The target is a RelA/SpoT domain-containing protein from Clostridium: MDINKLVRSLDSVSYETKLGKNLKNTLRKFDRNELMEELKDYRLFLKKRKDILIDYTYRIKSIQSINLKYDRYYPSKEINACFNDILGIRMIVDNYDINIKNDKIRHVDMSKGKKNDDGYRGYHIYYKKSNYHYPIEVQFFTERDYIFNMWLHKYVYKYKDNSIGIKLRELYDKNIIMTEEDFKEEFNKCIIY

The starting design is a 63-residue minibinder: VKPRPGETEAEYLPRLLRRLEVQLMVVLVTNGMDAENGEFDPVTRGQAAAYRRAIAEVKRAMA

Predicted structure:
């Protein structure tokens, strides 16, 4: 992974708010219509930067998903915590030694699990050029963790029960679950009660 | 992904193939999400096609 290129890329696609307020302010401090129009402009800015984004596996959050996230977090969430993922980049890595030293990067190490664990494993960073720029999310996964995370998303998350994913992760780590069919078999045992 | 020091072709190609297959999976999940929401990005479609071609090339080299 070329860390210097990644940082330059993240810097070049960072979008500065035109709303005149620091993005540490909460959602209630912003007019919804003005914020939504700015986020549409931000999405258009990103779509014009395929010269940079073509080198990455990325997602630009849809307007529908933006509105859903706004409704979930209104009024108390900070802008740069709610909309830190309008641009999301995903990278497959050999290990979670994500040793990026940069004062504009916040690290969220979930390589051993989340605080309220559900079996998900990964490593997230957020690049924030300034308090007036929208953060950019970069997600790092090993091959093995990405596959398991995808099975969690596909089969488990709709049950809204963290204990299911934890049980299945234990079996996966012990190599009892090795295939998607193994996962489905063990998952079905969890929900039959 | 680069060959490791001392890695033979017989060791490298399967590891490269697995990496390419997972990366294709990541792109297809992202592209499927965009299409489901009515937000389609032709860059990600081109990336998927490139990964499919690379996978085919590696498989031929392993045969």
């Amino acid at each position: 992974m070329d860390i210097n290129k990644l940082v330059r890329s993240l810097d070049s696609v960072s979008y500065e708010t035109k709303l005149g307020k620091n993005l540490k302010n909460t959602l209630r401090k912003f007019d919804r219509n003005e914020l939504m129009e700015e986020l549409k402009d931000y999405r258009l800015f990103l779509k014009k930067r395929k010269d940079i984004l073509i080198d990455y596996t990325y997602r630009i959050k849809s307007i529908q998903s933006i509105n859903l996230k706004y409704d979930r977090y209104y009024p108390s969430k900070e802008i740069n915590a709610c909309f830190n993922d309008i641009l999301g980049i995903r990278m497959i890595v050999d290990n979670y030694d994500i040793n990026i030293k940069n004062d504009k990067i916040r690290h969220v190490d979930m390589s051993k699990g989340k605080k309220n664990d559900d079996g998900y494993r990964g490593y997230h960073i957020y690049y924030k050029k300034s308090n007036y720029h929208y953060p950019i999310e970069v997600q790092f996964f090993t091959e093995r963790d990405y596959i398991f995370n995808m099975w969690l998303h596909k089969y488990v998350y709709k049950y809204k029960d963290n204990s299911i994913g934890i049980k299945l992760r234990e079996l996966y780590d012990k190599n009892i679950i090795m295939t998607e069919e193994d996962f489905k078999e063990e998952f079905n045992k969890c929900i039959i009660y | 992904v680069k060959p490791r020091p001392g890695e033979t072709e017989a060791e490298y190609l399967p590891r490269l193939l697995r990496r390419l297959e997972v990366q294709l999976m990541v792109v297809l999940v992202t592209n499927g999400m965009d299409a489901e929401n009515g937000e389609f990005d032709p860059v990600t479609r081109g990336q998927a096609a490139a990964y499919r071609r690379a996978i085919a090339e590696v498989k031929r080299a392993m045969a």

The binder's first helix lies across target Thr57, Arg59 and the strand carrying Arg90 and Ile92, beside the target helix bearing Glu143, Tyr146, Ile147 and Met150. The binder's next loop and second helix reach target residues from Arg43 to Ser62. Every binding verdict here comes from scoring a predicted interface, so neither structures nor outcomes are measured.

Each mutant alters the incumbent, the best binder so far, and its substitutions carry forward only if it takes that place.

Q: Binder Glu39, in the loop, forms salt bridges with target Arg43 and Lys47. What does Glu39Gln do?

A: It is predicted to be harmless, with no gain either. Gln39 makes no lasting contact, suggesting that these salt bridges contribute little.

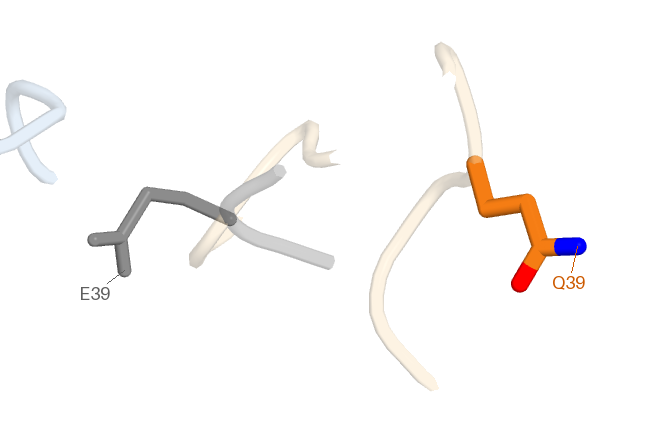
Glu39Gln, with the old binder laid onto the new pose, has no target residue near enough to draw; close-ups show old side chains gray, new ones orange and target residues blue. In every panel, a dashed line is a polar contact in that particular model; some don't hold up in repeat predictions, and the text doesn't count them.

Q: Binder Val22, in the first helix, rests against target Ile92, Glu143 and Ile147. How does Val22Ser fare?

A: The mutant is far less likely to bind, by the model. It cannot be placed confidently, probably because small, polar serine covers the two isoleucines poorly.

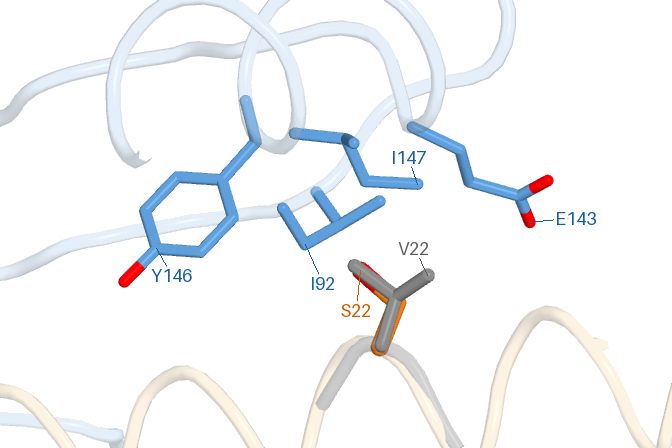
Val22Ser, laid onto the earlier pose, with target Ile92, Glu143, Tyr146 and Ile147.

Q: One turn earlier, binder Arg19 lies on target Ile92 and pairs with Asp94 and Glu143. What follows from Arg19Tyr?

A: A much weaker binder is expected, and no reliable pose emerges. Tyrosine lacks the positive charge that likely holds this helix against the two acids.

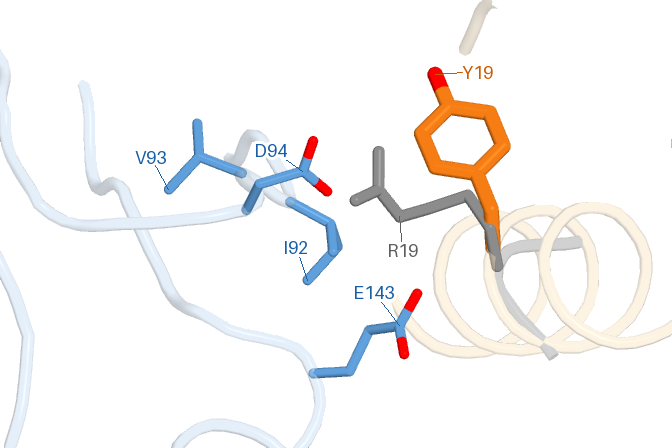
Arg19Tyr, laid onto the earlier pose, with target Ile92, Asp94 and Glu143.

Q: What if Glu39Leu puts a nonpolar side chain where the binder pairs with target Arg43 and Lys47?

A: Predicted binding is about unchanged. Leucine, like glutamine, finds no steady partner, so this charge again appears dispensable.

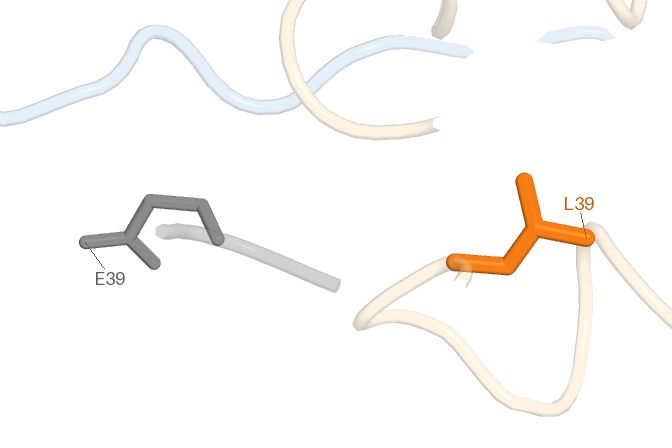
Glu39Leu, with the old binder laid onto the new pose and no target residue in drawing range.

Q: Binder Val26, in the first helix, touches target Thr57, Arg90, Ile92 and Tyr146. What happens when Val26Leu joins Arg19Lys and Glu39Gln, both at salt-bridging positions?

A: The mutant is predicted to bind more weakly. Leu26 keeps valine's partners and Gln39 has none. Lys19 holds target Glu143 but loses Asp94 and Ile92, and binder Gln23 also leaves Ile92. Lysine may not span both acids as arginine does, though leucine could share the blame.

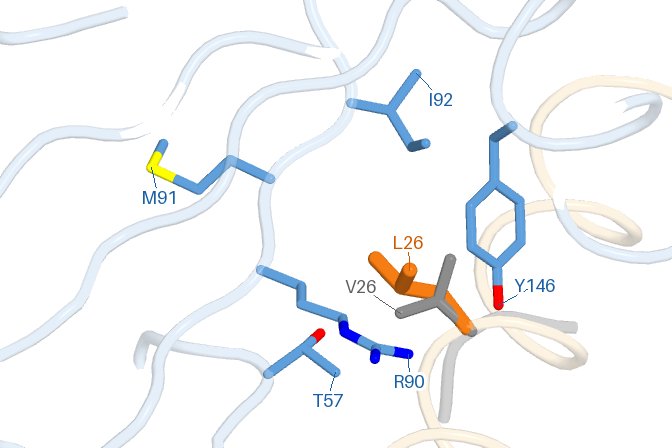
Val26Leu with target Thr57, Arg90, Met91, Ile92 and Tyr146.

Q: How does Val26Met alone fare against that same patch of target Thr57, Arg90, Ile92 and Tyr146?

A: It is predicted to bind more tightly and becomes the incumbent. Met26 retains those partners and adds target Met91. Its long, unbranched side chain plausibly reaches surface that valine cannot.

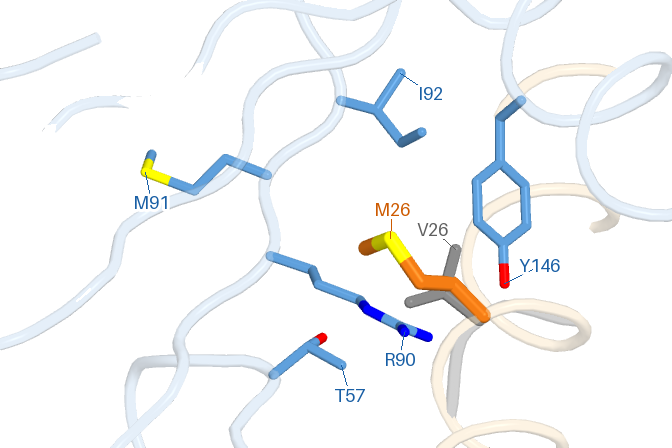
Val26Met with target Thr57, Arg90, Met91, Ile92 and Tyr146.

Q: Binder Met25 touches target Tyr146 and Met150, Met26 covers the patch around Met91, and second-helix Gln47 hydrogen-bonds to the backbone of target Ile54 and Tyr56. What comes of Met25Ile, Met26Tyr and Gln47Ile?

A: The combination is predicted to be very harmful, leaving no dependable pose. Tyrosine may crowd the patch, and isoleucine cannot make glutamine's side-chain hydrogen bonds, but no single cause is isolated.

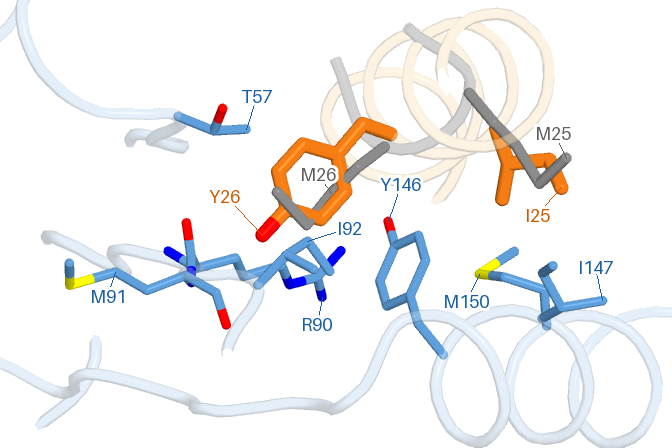
Met26Tyr and Met25Ile with target Thr57, Arg90, Ile92, Tyr146 and Met150.

Q: Binder Thr30, late in the first helix, touches target Arg59 and hydrogen-bonds to Arg90. What does Thr30Phe do?

A: It is about level by the score, so the incumbent stays. The ring spreads over target Thr57 to Arg59 and Gly88 to Arg90, while binder Val22 and Asn31 gain contacts. Losses may offset this: threonine's hydrogen bond goes, and binder Met26, Val27 and Asn37 release target Met91, Thr57 and Ser62, respectively.

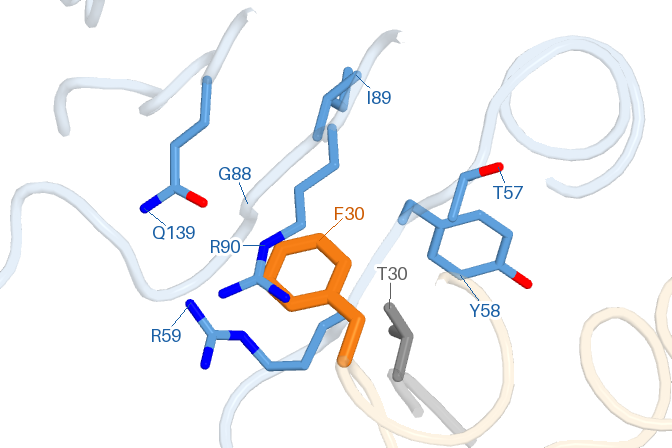
Thr30Phe with target Thr57 to Arg59 and Gly88 to Arg90.

Q: Nearby, binder Val27 touches target Thr57, and binder Val29 touches target Met150. What if Val27Leu and Val29Glu accompany Thr30Phe?

A: This mutant is expected to be a stronger binder, and all three substitutions carry forward. Phe30 covers target Tyr58, Arg59 and Gly88 to Arg90, Leu27 holds Thr57, and Glu29 only grazes Tyr146, Met150 and His153. Binder Asn31 bonds to the backbone of target Tyr58. The ring now fits without costing positions 26 and 27 their contacts, which may explain the joint gain.

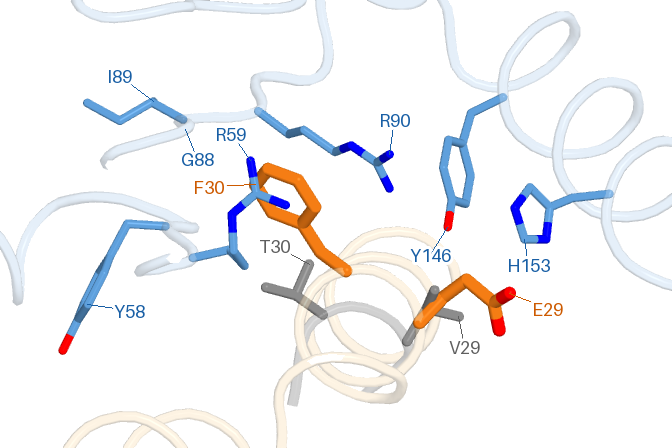
Thr30Phe and Val29Glu with target Tyr58, Arg59, Arg90, Tyr146 and His153.

Q: Binder Arg18, in the first helix, forms a salt bridge with target Glu143. What is the effect of Arg18Asn?

A: It is predicted to be harmless but does not displace the incumbent. Asn18 hydrogen-bonds to the same glutamate, which apparently suffices even though some contacts elsewhere lapse.

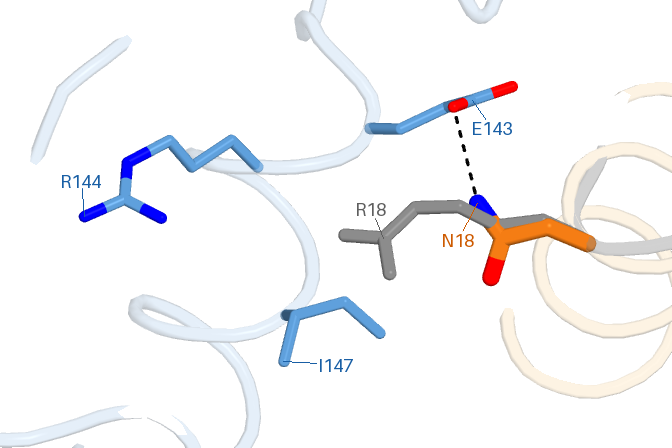
Arg18Asn with target Glu143, Arg144 and Ile147.

Q: Binder Met26 and Phe30 cover the target strands around Arg90, while Glu29 skims the adjacent target helix. How do Met26Glu, Glu29His and Phe30Asp fare together?

A: By the model, the mutant is much less likely to bind, and its placement is uncertain. Burying two carboxylates where nonpolar side chains sat is probably costly, even near arginines. Histidine's share is unknown.

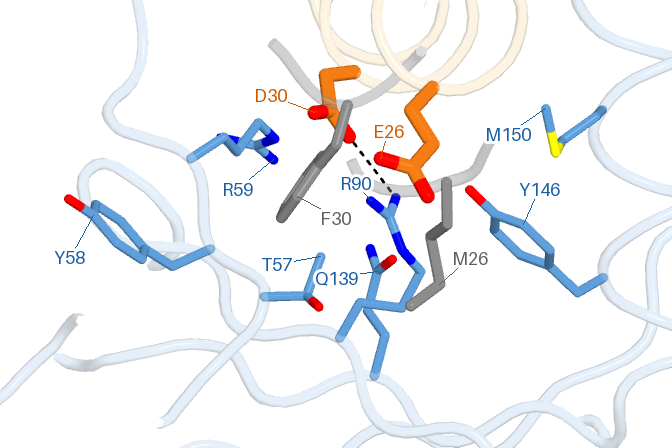
Phe30Asp and Met26Glu with target Thr57, Tyr58, Arg59, Arg90 and Tyr146.

Q: Binder Val22 sits against target Ile92 and Ile147, Phe30 covers the strands, and Gln47 bonds to target backbone. What do Val22Leu, Phe30Thr and Gln47Met do?

A: The mutant is inferior by the score. Leu22 adds target Glu143 and Tyr146, Thr30 meets only Thr57 and Arg90, and Met47 touches Ile54 without hydrogen bonding. Binder positions 25 to 27 also shed contacts. Losing the ring and the backbone bonds is a plausible cause, although leucine's bulk may contribute.

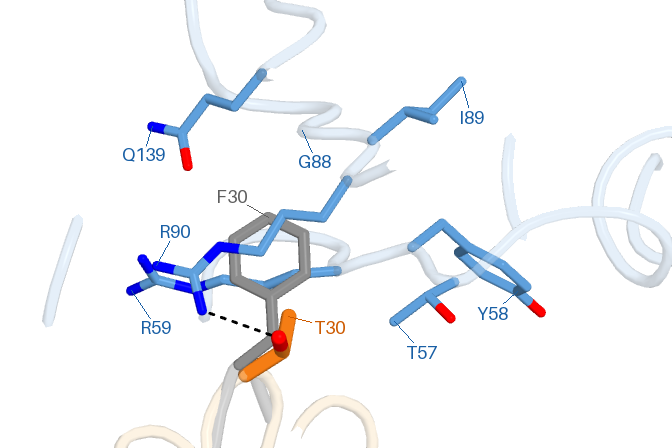
Phe30Thr with target Thr57, Tyr58, Arg59 and Arg90.

Q: Binder Leu27 leans on target Thr57. What happens with Leu27Phe?

A: The mutant is predicted to bind far more weakly. Phe27 still touches Thr57, but binder Arg18 and Glu36 lose salt bridges to target Glu143 and Arg43, and binder Asn31 leaves target Arg59. The rigid ring may shift the binder, though the contacts do not explain so large a drop.

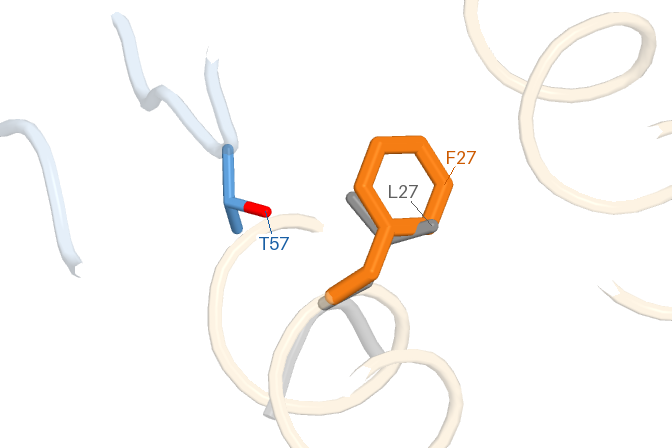
Leu27Phe with target Thr57.

Q: Binder Gln23, in the first helix, brushes target Thr57 and Ile92, while binder Val1, Tyr12 and Thr44 have no regular target partners. What results from Val1Met, Tyr12Phe, Gln23Glu and Thr44Val?

A: The set is predicted to be helpful, making this mutant the incumbent. Glu23 settles against target Ile92, and the other three still lack steady target contact. That modest change does not reveal which substitution matters.

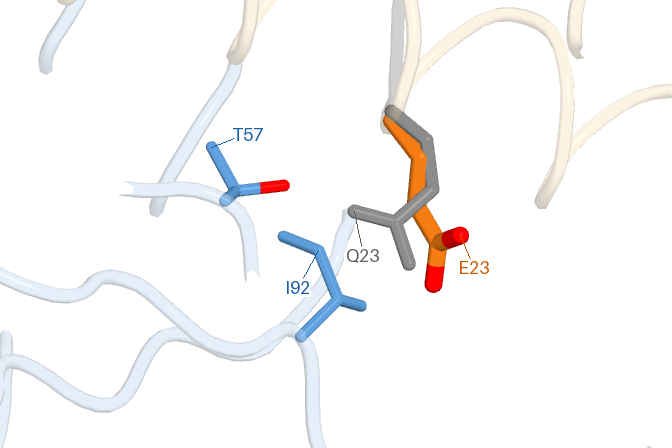
Gln23Glu with target Thr57 and Ile92.

Q: Binder Arg19 pairs with target Asp94 and Glu143, Glu23 touches target Ile92, Phe30 covers the strands, and loop residue Glu36 pairs with target Arg43. How do Arg19Trp, Glu23Lys, Phe30Trp and Glu36Asp fare?

A: The mutant is far inferior by the score. Trp19 loses both salt bridges and scarcely reaches the target. Lys23 hydrogen-bonds to target Thr57, Trp30 keeps phenylalanine's partners, and Asp36 adds target Lys47 and Ser62. Given the Arg19Tyr result, the missing arginine is the leading suspect, though it is not isolated here.

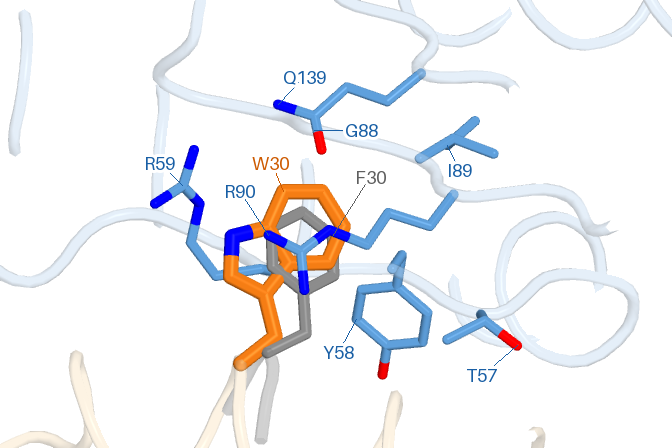
Phe30Trp with target Thr57 to Arg59 and Gly88 to Arg90.

Q: Binder Phe30 lies over target Tyr58, Arg59 and Gly88 to Arg90. What does Phe30Met do?

A: A weaker binder is expected. Met30 touches all the same residues plus target Thr57, so lost partners are not the reason. A flat, rigid ring may fit this surface better than a flexible chain.

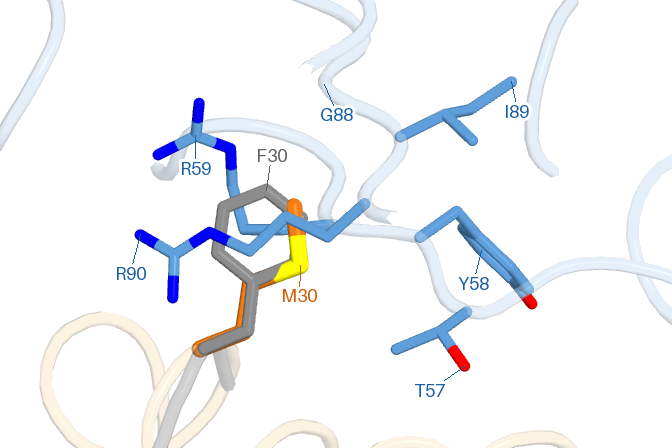
Phe30Met with target Thr57 to Arg59 and Gly88 to Arg90.

Q: How does Phe30Tyr fare on that same target surface?

A: It is predicted to bind about as tightly, and phenylalanine stays. Tyr30 keeps the same partners, suggesting that the ring does the work and the hydroxyl is tolerated.

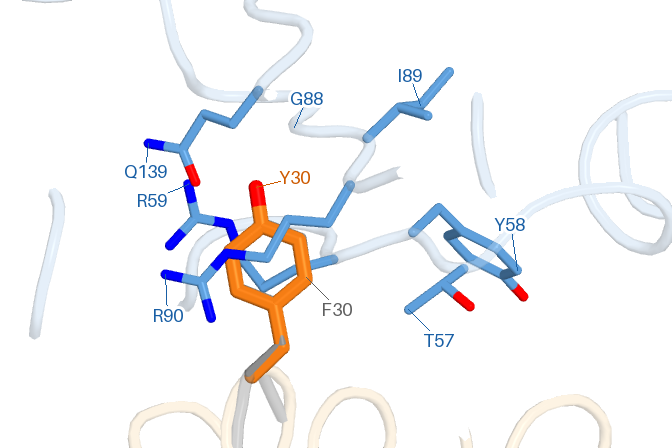
Phe30Tyr with target Thr57 to Arg59, Gly88 to Arg90 and Gln139.

The best design overall is expected to be a far stronger binder than the start, and its interface is confidently predicted. It carries Val1Met, Tyr12Phe, Gln23Glu, Val26Met, Val27Leu, Val29Glu, Thr30Phe and Thr44Val: MKPRPGETEAEFLPRLLRRLEVELMMLLEFNGMDAENGEFDPVVRGQAAAYRRAIAEVKRAMA

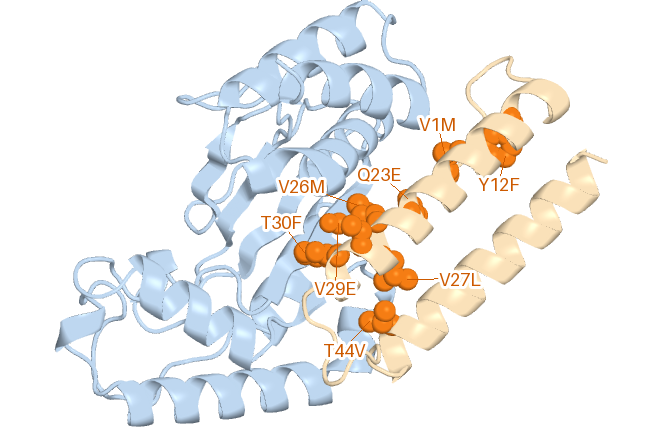
The final complex, with the target pale blue, the binder pale orange and side chains that differ from the start as orange spheres.

Against this target, the predictions favor a helix with a charged anchor followed by a closely fitted nonpolar face. On the binder, that means arginine at 19 for target Asp94 and Glu143, valine at 22 for Ile92 and Ile147, and methionine at 26 reaching Met91. They also favor an aliphatic residue such as leucine at 27 and, alongside Leu27 and Glu29, phenylalanine or tyrosine at 30.

Polar contacts surround this face in the final model. Binder Glu29 engages target Arg90 and Tyr146, binder Asp34 pairs with target Arg59, and binder Asn31 and Gln47 bond to target backbone, though none is tested alone. The charges at binder positions 18 and 39 appear optional.

The predictions disfavor replacing binder Arg19, or placing serine at 22, phenylalanine at 27 or methionine at 30. With less certainty, since the evidence comes from combined substitutions, they also disfavor acids at 26 and 30, tyrosine at 26 and nonpolar replacements for Gln47.